Reading an antibody interface on a helix-turn-helix regulator, one mutation at a time

The target is a helix-turn-helix transcriptional regulator from Bdellovibrionota; the sequence used may be only one domain of it. Proteins of this family typically bind DNA. The binder is an antibody Fv, a heavy-chain and a light-chain variable domain. Structures and rankings here all come from computation, not measurement, so real binding may turn out differently.

Target sequence: MSKIKLQDILKVELKVRKLTLNSLAKECSIPPSVLHGWLHGTLPSAKNLHHVKTLSEHLEISIDKLLFGGRASEQQKLILFQSTFTDGKAQYKVTVEKIN

Starting binder, heavy then light chain: VH: QVQLKQSGPGLVQPSQSLSITCTVSGFPVSKAYFHWVRQSPGKGLEWLGVIDRKGKTKYNTPFTSRLSINKDNSKSQVFFKMNSLQSNDTAIYYCARTVLSNDNYFAYWGQGTLVTVSA VL: DILLTQSPVILSVSPGERVSFSCRASQSIDQRLHWYQQRTNGSPRLLIKYASISMDGIPSRFSGSGSGTDFTLSINSVESEDIADYYCQQAESKPLTFGAGTKLELK

This is the structural model for those sequences.
Amino acid sequence: MSKIKLQDILKVELKVRKLTLNSLAKECSIPPSVLHGWLHGTLPSAKNLHHVKTLSEHLEISIDKLLFGGRASEQQKLILFQSTFTDGKAQYKVTVEKIN
Amino acid sequence: QVQLKQSGPGLVQPSQSLSITCTVSGFPVSKAYFHWVRQSPGKGLEWLGVIDRKGKTKYNTPFTSRLSINKDNSKSQVFFKMNSLQSNDTAIYYCARTVLSNDNYFAYWGQGTLVTVSA
Amino acid sequence: DILLTQSPVILSVSPGERVSFSCRASQSIDQRLHWYQQRTNGSPRLLIKYASISMDGIPSRFSGSGSGTDFTLSINSVESEDIADYYCQQAESKPLTFGAGTKLELK
Repeated sequence: MSKIKLQDILKVELKVRKLTLNSLAKECSIPPSVLHGWLHGTLPSAKNLHHVKTLSEHLEISIDKLLFGGRASEQQKLILFQSTFTDGKAQYKVTVEKIN
Repeated sequence: QVQLKQSGPGLVQPSQSLSITCTVSGFPVSKAYFHWVRQSPGKGLEWLGVIDRKGKTKYNTPFTSRLSINKDNSKSQVFFKMNSLQSNDTAIYYCARTVLSNDNYFAYWGQGTLVTVSA
Repeated sequence: DILLTQSPVILSVSPGERVSFSCRASQSIDQRLHWYQQRTNGSPRLLIKYASISMDGIPSRFSGSGSGTDFTLSINSVESEDIADYYCQQAESKPLTFGAGTKLELK
């Protein structure tokens, strides 16, 4: 089950762009409370998941990178594993891994 | 997926005008910034100017008297016009897009338009 | 205007070698430096934004580092498809400016 990295990615993107949370929210037309929650560790929910796509488009980061940091296929553990076990495939998202 | 398609190459006589149209698909022109950059043997890559979401422009100082950037949101087109071309204006001209107001990196470029100004 | 000085002008390397491209700014630009690859007859392709953030689809052998005035783009094992010109671009202030480029070629 892969760790959600949205909080970390959002922090970096705000920093390098020198944008405030409110400015980013305004430019993306995303409610500031949604971005505030994500910046502080709240995970996306069904009702606000469409804002992840909007944020992805404006930051020019794939949804995969925005939520999960992208594939780690070029790192050791990543070329590896692919993980995700699997069954009916719904279940539980996991790392790796292959992790990755 | 965002694509920028530029009108084709041009041969221009000295002192005449250049017009290039950049047609945008995959993202609304009204929600982005569009830049023009040219590339010449003498000066390399050179930023020319930008038009913002509301149609306001900023031009690189040497070009302010002869450069005009406009757009039509409904046609998804950005227009570049430069007057009084001389031989040192021979270059490949690119349109490029940015999204956020503090972004000035170019992830999407047009294919370029080669403009040759005859000697 | 902020001047970017790229060195060297040409890098000649063998496949598999590590290579580094230097870009120096005439004043601090924080991390607002971007790297582009341009193959013959192609438009510039953004590789790295904000000094160190790789764009989607860029091979992991490419990496960037630096802040302030000194920046480095690295390829840890050059492949033949990497033969191109490489440009840095500052985004701290307008007019936006580019370095003169470094040509990567194979021996």

The site on the target is made of helix residues Val12, Glu13, Val16, Arg17, Leu24, Glu27, Glu57, His58, Leu59 and Lys65, and loop residues Lys18, Leu19, Glu60, Ile61 and Ser62. It mixes acids, bases and a few greasy patches. Binder residues carry the prefix H: (heavy chain) or L: (light chain); residues without a prefix belong to the target. Numbers run sequentially along each chain, not by an antibody scheme.

Each trial changes the baseline, meaning the best design so far. Try to guess each outcome before reading the answer.

Trial 1: What happens with the mutation H:Asp103 to Leu? This residue sits in CDR-H3, where its acid forms a salt bridge with Arg17 but also lies close to the like-charged Glu60.

Prediction: the mutant is expected to be a weaker binder, and the baseline stays as it was. The model doesn't place Leu103 reliably, so its contacts can't be read. A likely reason is that an uncharged side chain can't replace the salt bridge to Arg17.

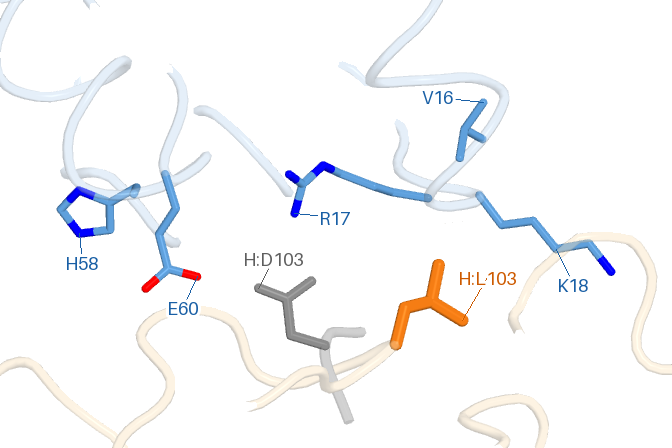
Close-up of H:Asp103 to Leu, with the old side chain gray, the new one orange and target residues Val16, Arg17, Lys18, His58 and Glu60 blue. Here and below, any dashes link polar atoms that lie close in one sampled model; only those that persist from model to model count as bonds in the text.

Trial 2: What does H:Val99 to Met do? Val99, also in CDR-H3, packs against His58 and Glu60.

Prediction: the mutant ranks higher and becomes the baseline. Met99 packs against the same two residues, while H:Asn102 loses a hydrogen bond to the backbone of Lys18 and L:Asp56 loses its salt bridge with Lys65. The longer, flexible side chain may fill the space better, though the list of contacts doesn't show it.

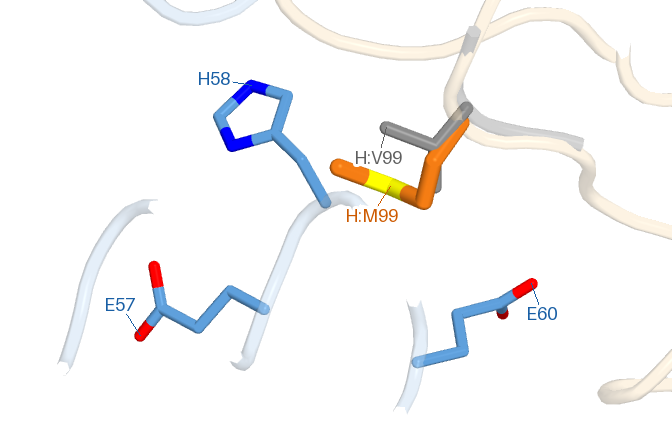
Close-up of H:Val99 to Met, with target residues Glu57, His58 and Glu60.

Trial 3: Does H:Asn102 to Gly matter? In the baseline, this CDR-H3 residue makes only slight contact with Arg17, Lys18 and Leu19.

Prediction: the two designs rank about level, so the baseline is kept. Gly102 has no steady contact with the target. Probably little changes because the Asn side chain was contributing little.

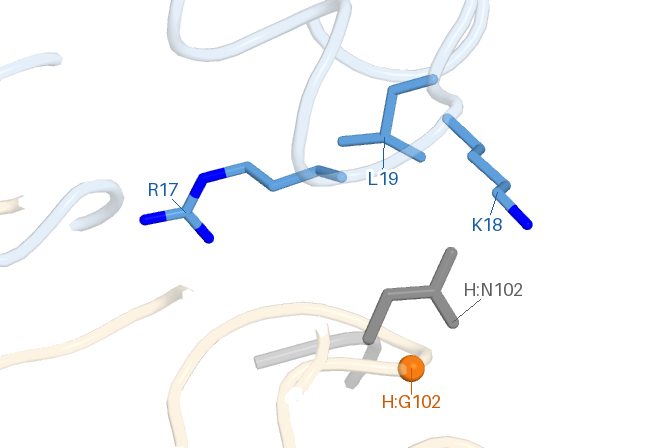
Close-up of H:Asn102 to Gly, with target residues Arg17, Lys18 and Leu19.

Trial 4: Can L:Lys49 become His? This framework residue forms a salt bridge with Glu13 and hydrogen-bonds to the backbone of Leu59, but its positive charge lies near Arg17.

Prediction: hardly any difference in expected binding, and Lys49 stays in the baseline. His49 only grazes Arg17. Elsewhere, H:Asp103 now packs on Arg17 and L:Arg32 hydrogen-bonds to its backbone, while H:Leu100, H:Tyr105 and L:Arg32 each lose a contact. Losing the salt bridge may be offset by easing the crowding of like charges.

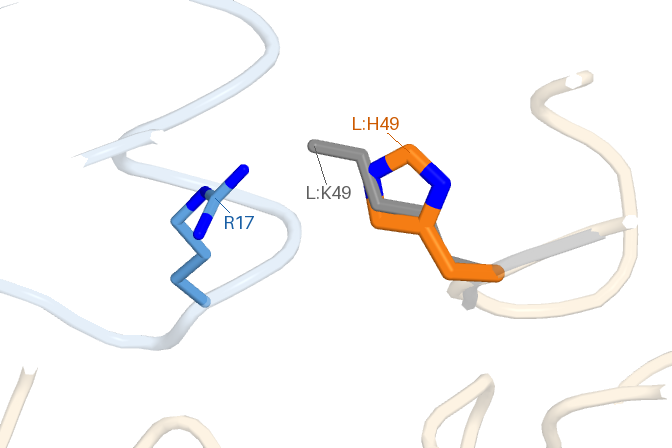
Close-up of L:Lys49 to His, with target residue Arg17.

Trial 5: What follows from H:Tyr105 to Pro? Tyr105, in CDR-H3, hydrogen-bonds to Arg17, Glu60 and the backbone of Leu59, and also packs on Arg17.

Prediction: the mutant is expected to be a stronger binder, and Pro105 joins the baseline. The new residue itself has only a light touch on Glu60. Meanwhile H:Tyr108 packs on Glu60 and L:Glu92 forms a salt bridge with Lys18. These gains may help, but the contacts alone don't explain why giving up so many at position 105 pays off.

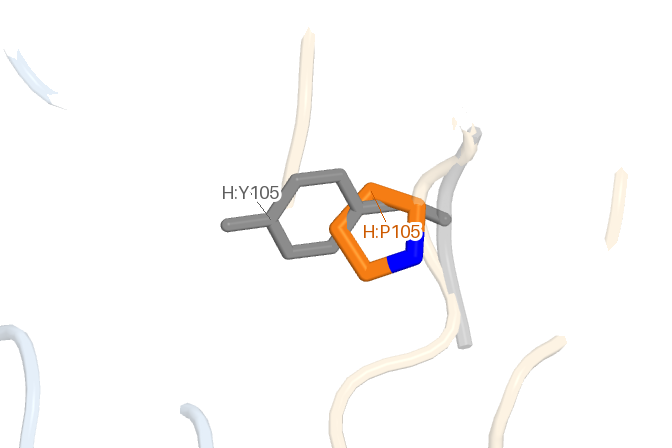
Close-up of H:Tyr105 to Pro, with no target residue near enough to be drawn.

Trial 6: How do four mutations fare together: H:Tyr33 to Arg, L:Gln31 to Arg, L:Arg32 to Leu and L:Tyr50 to Phe? Tyr33 (CDR-H1) touches Glu27 lightly, and Gln31 (CDR-L1) has no steady contact. Arg32 (CDR-L1) packs on Lys18 despite their like charges, and Tyr50 (CDR-L2) packs on Val16 and Arg17.

Prediction: the combination ranks lower, and the baseline is unchanged. Arg33 finds no steady contact, Arg31 just reaches Val16, Leu32 makes slight contact with Val16 and Lys18, and Phe50 packs as Tyr50 did. H:Asp103 loses its salt bridge with Arg17, which may be part of the cost, but the four mutations can't be judged separately.

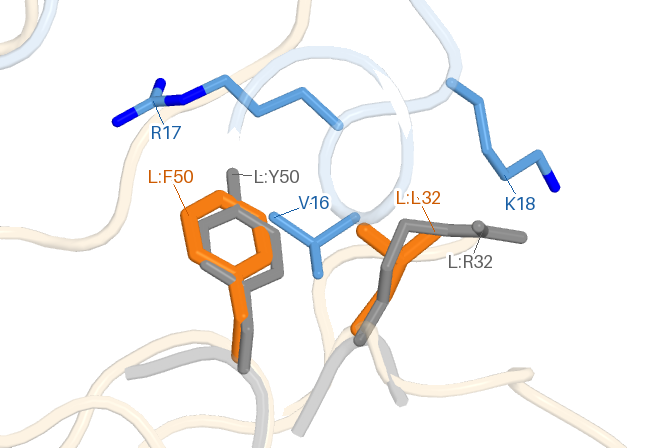
Close-up of L:Arg32 to Leu and L:Tyr50 to Phe, with target residues Val16, Arg17 and Lys18.

Trial 7: What if H:Leu100 becomes Asn? Leu100 is in CDR-H3 and packs against Arg17, Leu24, Glu27 and His58.

Prediction: the mutant is expected to be a much weaker binder, so Leu100 remains. Asn100 keeps only a faint contact with Glu27, and the modelled binder shifts on the target. H:Arg53 loses its salt bridge with Glu27, and H:Ser101 loses its hydrogen bonds there. Probably a polar side chain is a poor substitute for a greasy one beside Leu24.

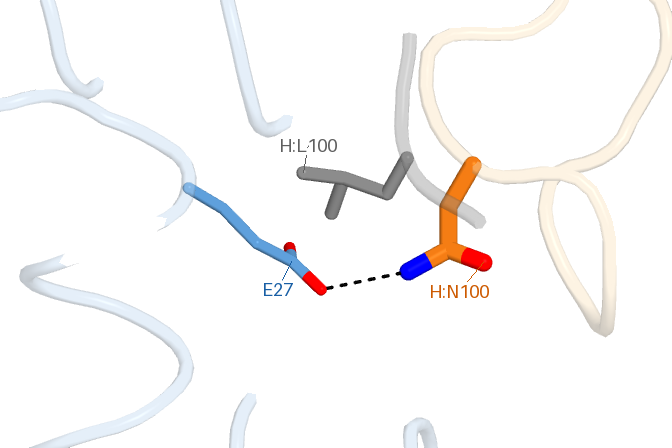
Close-up of H:Leu100 to Asn, with target residue Glu27.

Trial 8: What does H:Arg97 to Leu do? Arg97, in CDR-H3, forms a salt bridge with Glu60.

Prediction: the mutant ranks lower, and the baseline holds. Leu97 has no steady contact. H:Arg53 packs on Glu27 and H:Asn104 gains a hydrogen bond to Arg17, but H:Met99 no longer packs on Glu60 and H:Asp103 loses its salt bridge with Arg17. The likely cost is the missing positive charge opposite Glu60.

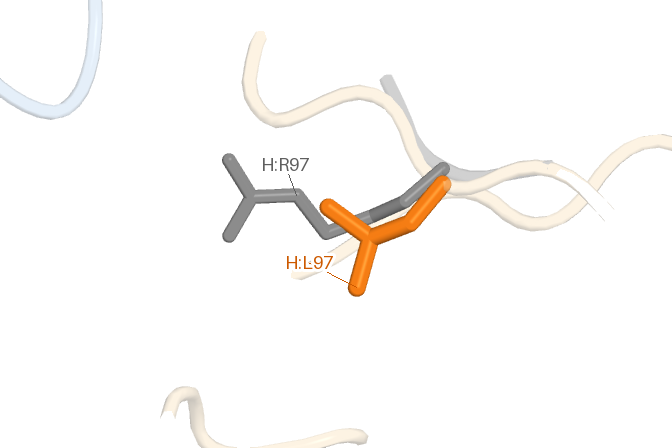
Close-up of H:Arg97 to Leu, with no target residue near enough to be drawn.

Trial 9: Does L:Gln31 to Lys change anything? Gln31, in CDR-L1, has no steady contact with the target.

Prediction: the ranking barely moves, and the baseline keeps Gln31. Lys31 makes no steady contact either, which probably explains the flat result.

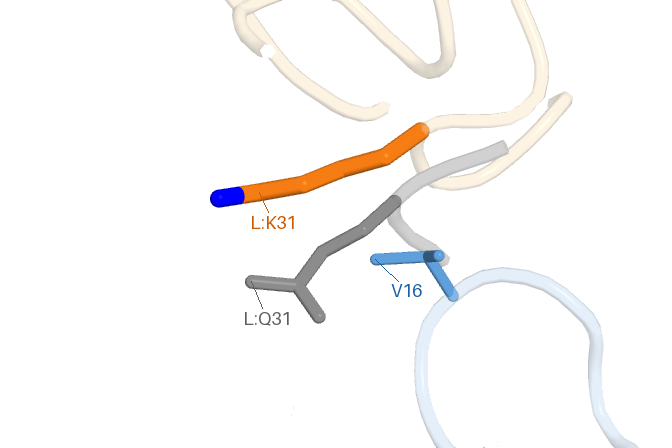
Close-up of L:Gln31 to Lys, with target residue Val16.

Trial 10: What comes of H:Asp103 to Ser, H:Asn104 to Glu, L:Ser54 to Leu and L:Met55 to Glu together? Asp103 forms a salt bridge with Arg17 near the like-charged Glu60, and Asn104 has no steady contact. In CDR-L2, the backbone of Ser54 hydrogen-bonds to Lys65, and Met55 lightly touches Glu60 and Lys65.

Prediction: the combination ranks far lower and is set aside. Ser103 only brushes Arg17, while Glu104 takes over the salt bridge with Arg17 and sits near Glu60. Leu54 keeps its backbone bond, and Glu55 lightly touches Glu60. L:Lys49 and L:Tyr50 gain hydrogen bonds, but L:Asp30 and L:Lys49 lose salt bridges with Lys18 and Glu13. Extra acid near Glu60 is a plausible cost, though no single mutation can be blamed.

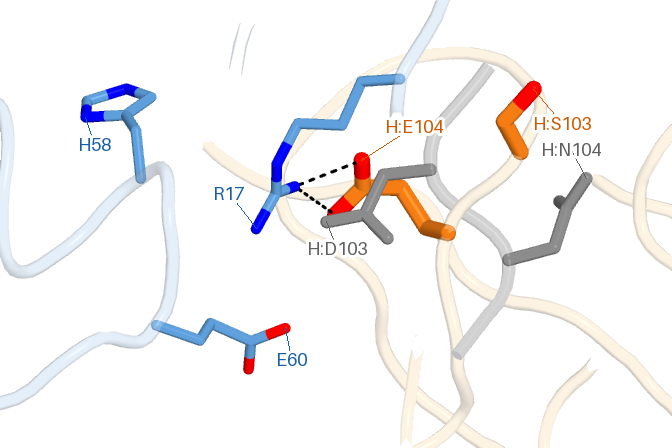
Close-up of H:Asp103 to Ser and H:Asn104 to Glu, with target residues Arg17, His58 and Glu60.

Trial 11: Could H:Leu100 be Asp instead? The Leu still packs against Arg17, Leu24, Glu27 and His58.

Prediction: the mutant is expected to be a much weaker binder, and Leu100 stays. The placement of Asp100 is too uncertain to read contacts from. An acid is likely to suit this spot badly, with greasy Leu24 and acidic Glu27 both close by.

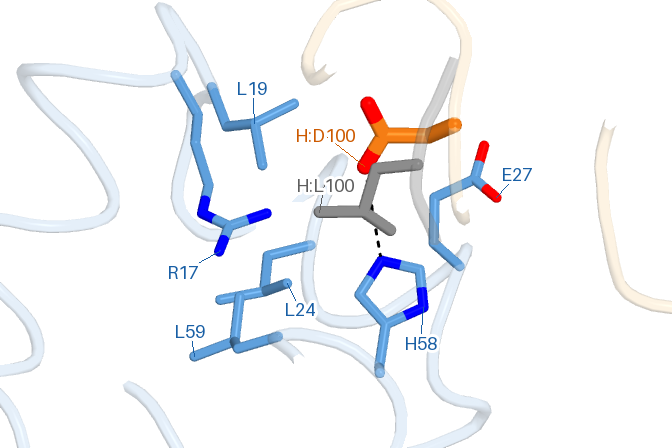
Close-up of H:Leu100 to Asp, with target residues Arg17, Leu19, Leu24, Glu27, His58 and Leu59.

Trial 12: Would an aromatic ring serve at H:Met99? Here the mutation is Met99 to Phe, and the Met packs on His58 and Glu60.

Prediction: the Phe design ranks far lower, and Met99 stays. Phe99 packs on Glu57 as well as on His58 and Glu60, so the contacts don't explain the drop. The rigid, bulky ring may simply fit less well than flexible Met.

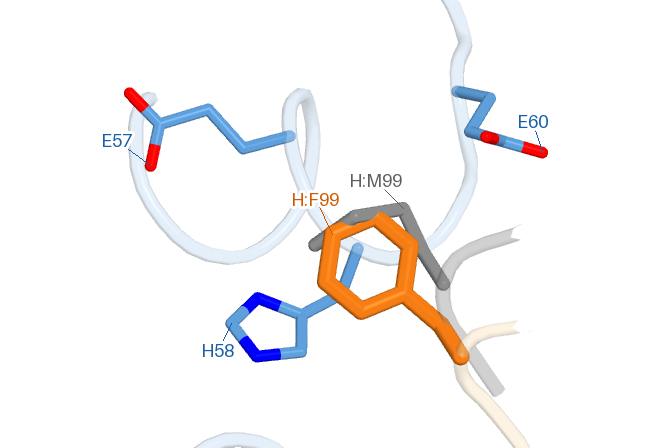
Close-up of H:Met99 to Phe, with target residues Glu57, His58 and Glu60.

Trial 13: What about H:Met99 to Leu, which is also greasy but shorter than the Met that packs on His58 and Glu60?

Prediction: this too is expected to be a much weaker binder, and the baseline is unchanged. Leu99 packs on His58 but no longer on Glu60. Its shorter reach may be the reason, although so large a drop is more than one lost contact readily explains.

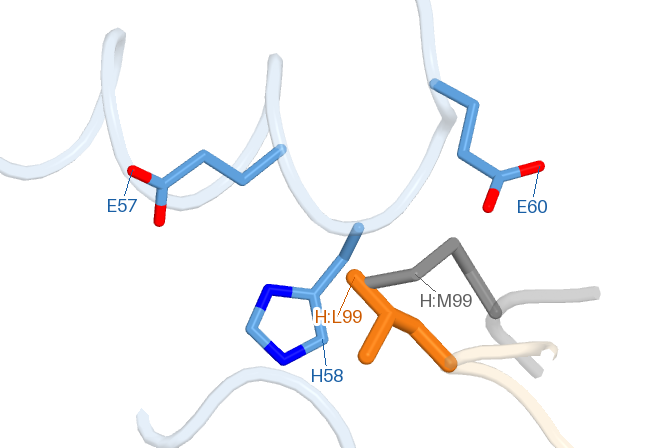
Close-up of H:Met99 to Leu, with target residues Glu57, His58 and Glu60.

Trial 14: How does the set H:Phe27 to Val, H:Tyr33 to Phe, H:Leu100 to Ile and H:Ser101 to Tyr perform? In CDR-H1, Phe27 lightly touches Glu57 and Tyr33 lightly touches Glu27. Leu100 packs on Arg17, Leu24, Glu27 and His58, and Ser101 hydrogen-bonds to Glu27 through both backbone and side chain.

Prediction: the set ranks lower, and the baseline stays. Val27 and Phe33 have no steady contact. Ile100 packs on Glu60 and its backbone hydrogen-bonds to Arg17 and Glu60, while Tyr101 packs on Leu19, Glu27 and His58. The modelled binder shifts, and L:Lys49 loses its bond to the backbone of Leu59. Losing the greasy contact with Leu24 may hurt, but the mutations came together.

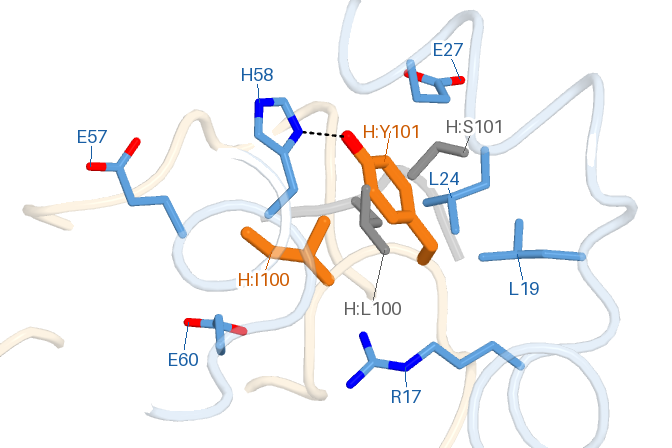
Close-up of H:Leu100 to Ile and H:Ser101 to Tyr, with target residues Arg17, Leu19, Leu24, Glu27, Glu57, His58 and Glu60.

Trial 15: Is Lys as good as Arg at H:Arg53? This CDR-H2 residue forms a salt bridge with Glu27 and hydrogen-bonds to its backbone.

Prediction: the two rank about equally, so Arg53 is retained. Lys53 keeps the salt bridge but not the backbone bond, and the modelled binder shifts somewhat. Keeping the positive charge opposite Glu27 is probably what matters most.

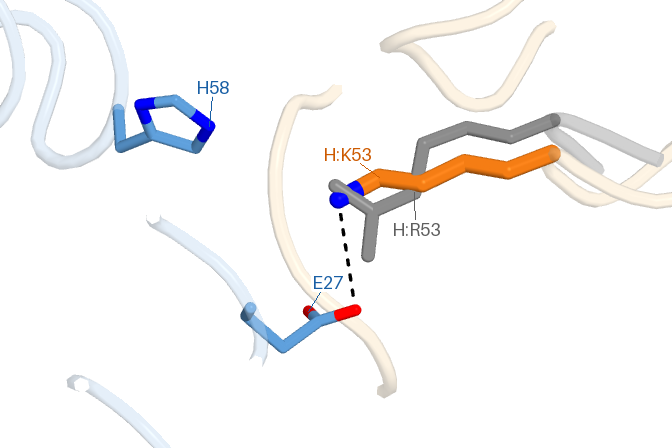
Close-up of H:Arg53 to Lys, with target residues Glu27 and His58.

Trial 16: What if H:Asp103 becomes Lys, reversing its charge? The Asp has its salt bridge with Arg17 and its like-charged neighbour Glu60.

Prediction: the mutant ranks higher, and Lys103 enters the baseline. Lys103 packs on Lys18, H:Asn104 and L:Tyr50 gain hydrogen bonds to Arg17, and L:Asp30 loses its salt bridge with Lys18. Taking an acid away from Glu60 may help, but Leu did that too and ranked lower, so the new positive charge or the new bonds to Arg17 may also count.

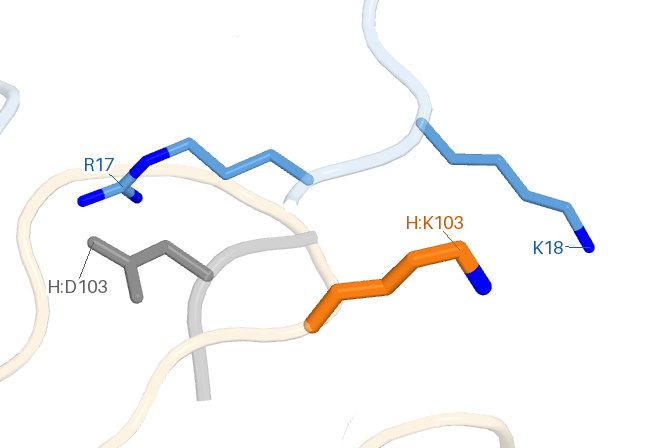
Close-up of H:Asp103 to Lys, with target residues Arg17 and Lys18.

Trial 17: What do H:Ser101 to Arg, L:Arg32 to Gln, L:Asp56 to Glu and L:Pro95 to Leu do together? Ser101 hydrogen-bonds to Glu27 through backbone and side chain. Arg32 hydrogen-bonds to the backbone of Val16 and packs on like-charged Lys18. Asp56 (CDR-L2) hydrogen-bonds to Ser62, both side chain and backbone, and Pro95 (CDR-L3) has no steady contact.

Prediction: the combination is expected to be a stronger binder and becomes the baseline. Arg101 keeps the backbone bond and packs on Glu27. Gln32 keeps both of its contacts, Glu56 keeps its bonds and adds packing on Lys65, and Leu95 stays out of contact. L:Asp30 regains its salt bridge with Lys18, H:Phe27 packs on Glu57, and L:Ser54 loses its bond to Lys65. Better-matched charges are a plausible reason, but credit can't be divided among the four.

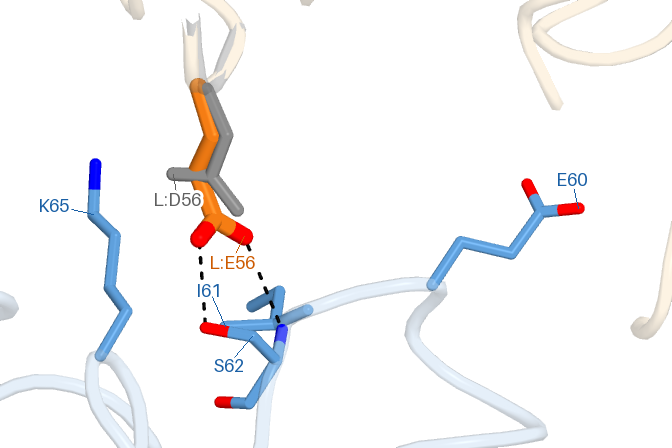
Close-up of L:Asp56 to Glu, with target residues Glu60, Ile61, Ser62 and Lys65.

Trial 18: And H:Arg97 to Gln, H:Asn104 to Ser, L:Asp30 to Ser and L:Glu56 to Asp? Arg97 forms a salt bridge with Glu60, Asn104 hydrogen-bonds to Arg17, and Asp30 (CDR-L1) forms a salt bridge with Lys18 and packs on it. Glu56 hydrogen-bonds to Ser62 and its backbone and packs on Lys65.

Prediction: the combination ranks far lower, and the baseline stands. Gln97 makes only slight contact with Glu60, Ser104 keeps the bond to Arg17, and Ser30 has a hydrogen bond to Lys18 in place of the salt bridge. Asp56 keeps its bonds and packing. H:Ala107, L:Lys49 and L:Ser54 gain contacts, but H:Lys103 no longer packs on Lys18. The loss of two salt bridges is the likeliest cause, with the shares unknown.

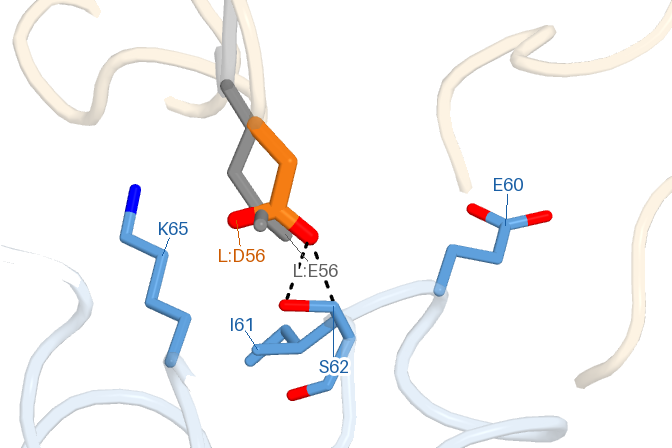
Close-up of L:Glu56 to Asp, with target residues Glu60, Ile61, Ser62 and Lys65.

The best design overall is the one from trial 17, predicted to rank far above the start. It carries H:Met99, H:Arg101, H:Lys103, H:Pro105, L:Gln32, L:Glu56 and L:Leu95.

Final binder, heavy then light chain: VH: QVQLKQSGPGLVQPSQSLSITCTVSGFPVSKAYFHWVRQSPGKGLEWLGVIDRKGKTKYNTPFTSRLSINKDNSKSQVFFKMNSLQSNDTAIYYCARTMLRNKNPFAYWGQGTLVTVSA VL: DILLTQSPVILSVSPGERVSFSCRASQSIDQQLHWYQQRTNGSPRLLIKYASISMEGIPSRFSGSGSGTDFTLSINSVESEDIADYYCQQAESKLLTFGAGTKLELK

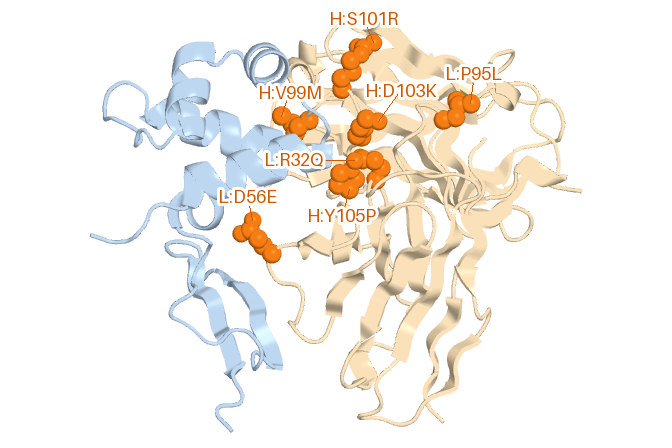
The whole final complex, with the target pale blue, the binder pale orange and the side chains that differ from the start shown as orange spheres.

What does this target want from a binder? The predictions favor a greasy centre in CDR-H3 surrounded by well-placed charges. H:100 calls for Leu, packed among Arg17, Leu24, Glu27 and His58; Asn and Asp each rank far lower, and Ile was tried only within a losing set. H:99 favors Met against His58 and Glu60: it ranks above Val, while Phe and Leu fall far behind, so greasiness alone isn't enough.

Around that centre, the target's acids favor positive partners. H:97 should stay Arg, facing Glu60; Leu ranks lower, and Gln appears in a set that ranks far lower. H:53 needs a positive charge facing Glu27, and Arg and Lys serve about equally. At H:103, Lys is the best choice seen, and Leu ranked lower than Asp in the starting design. H:105 favors Pro over Tyr, for reasons the contacts leave open.

On the light chain, the final model pairs the acids L:Asp30 and L:Glu92 with Lys18, and L:Glu56 with Ser62 and Lys65. The support here is softer, since positions 30 and 56 changed only in combinations and 92 was never tested. The same doubt covers H:Arg101, L:Gln32 and L:Leu95. H:102, L:31 and L:49 look tolerant of the single mutations tried, at least in the earlier baselines where they were tested.

The main things to avoid are polar or acidic side chains at H:100, swapping Met99 for another greasy residue on the strength of resemblance, and giving up the positive charge at H:97. Extra acid near Glu60 also looks risky, though that warning rests on mutations made together.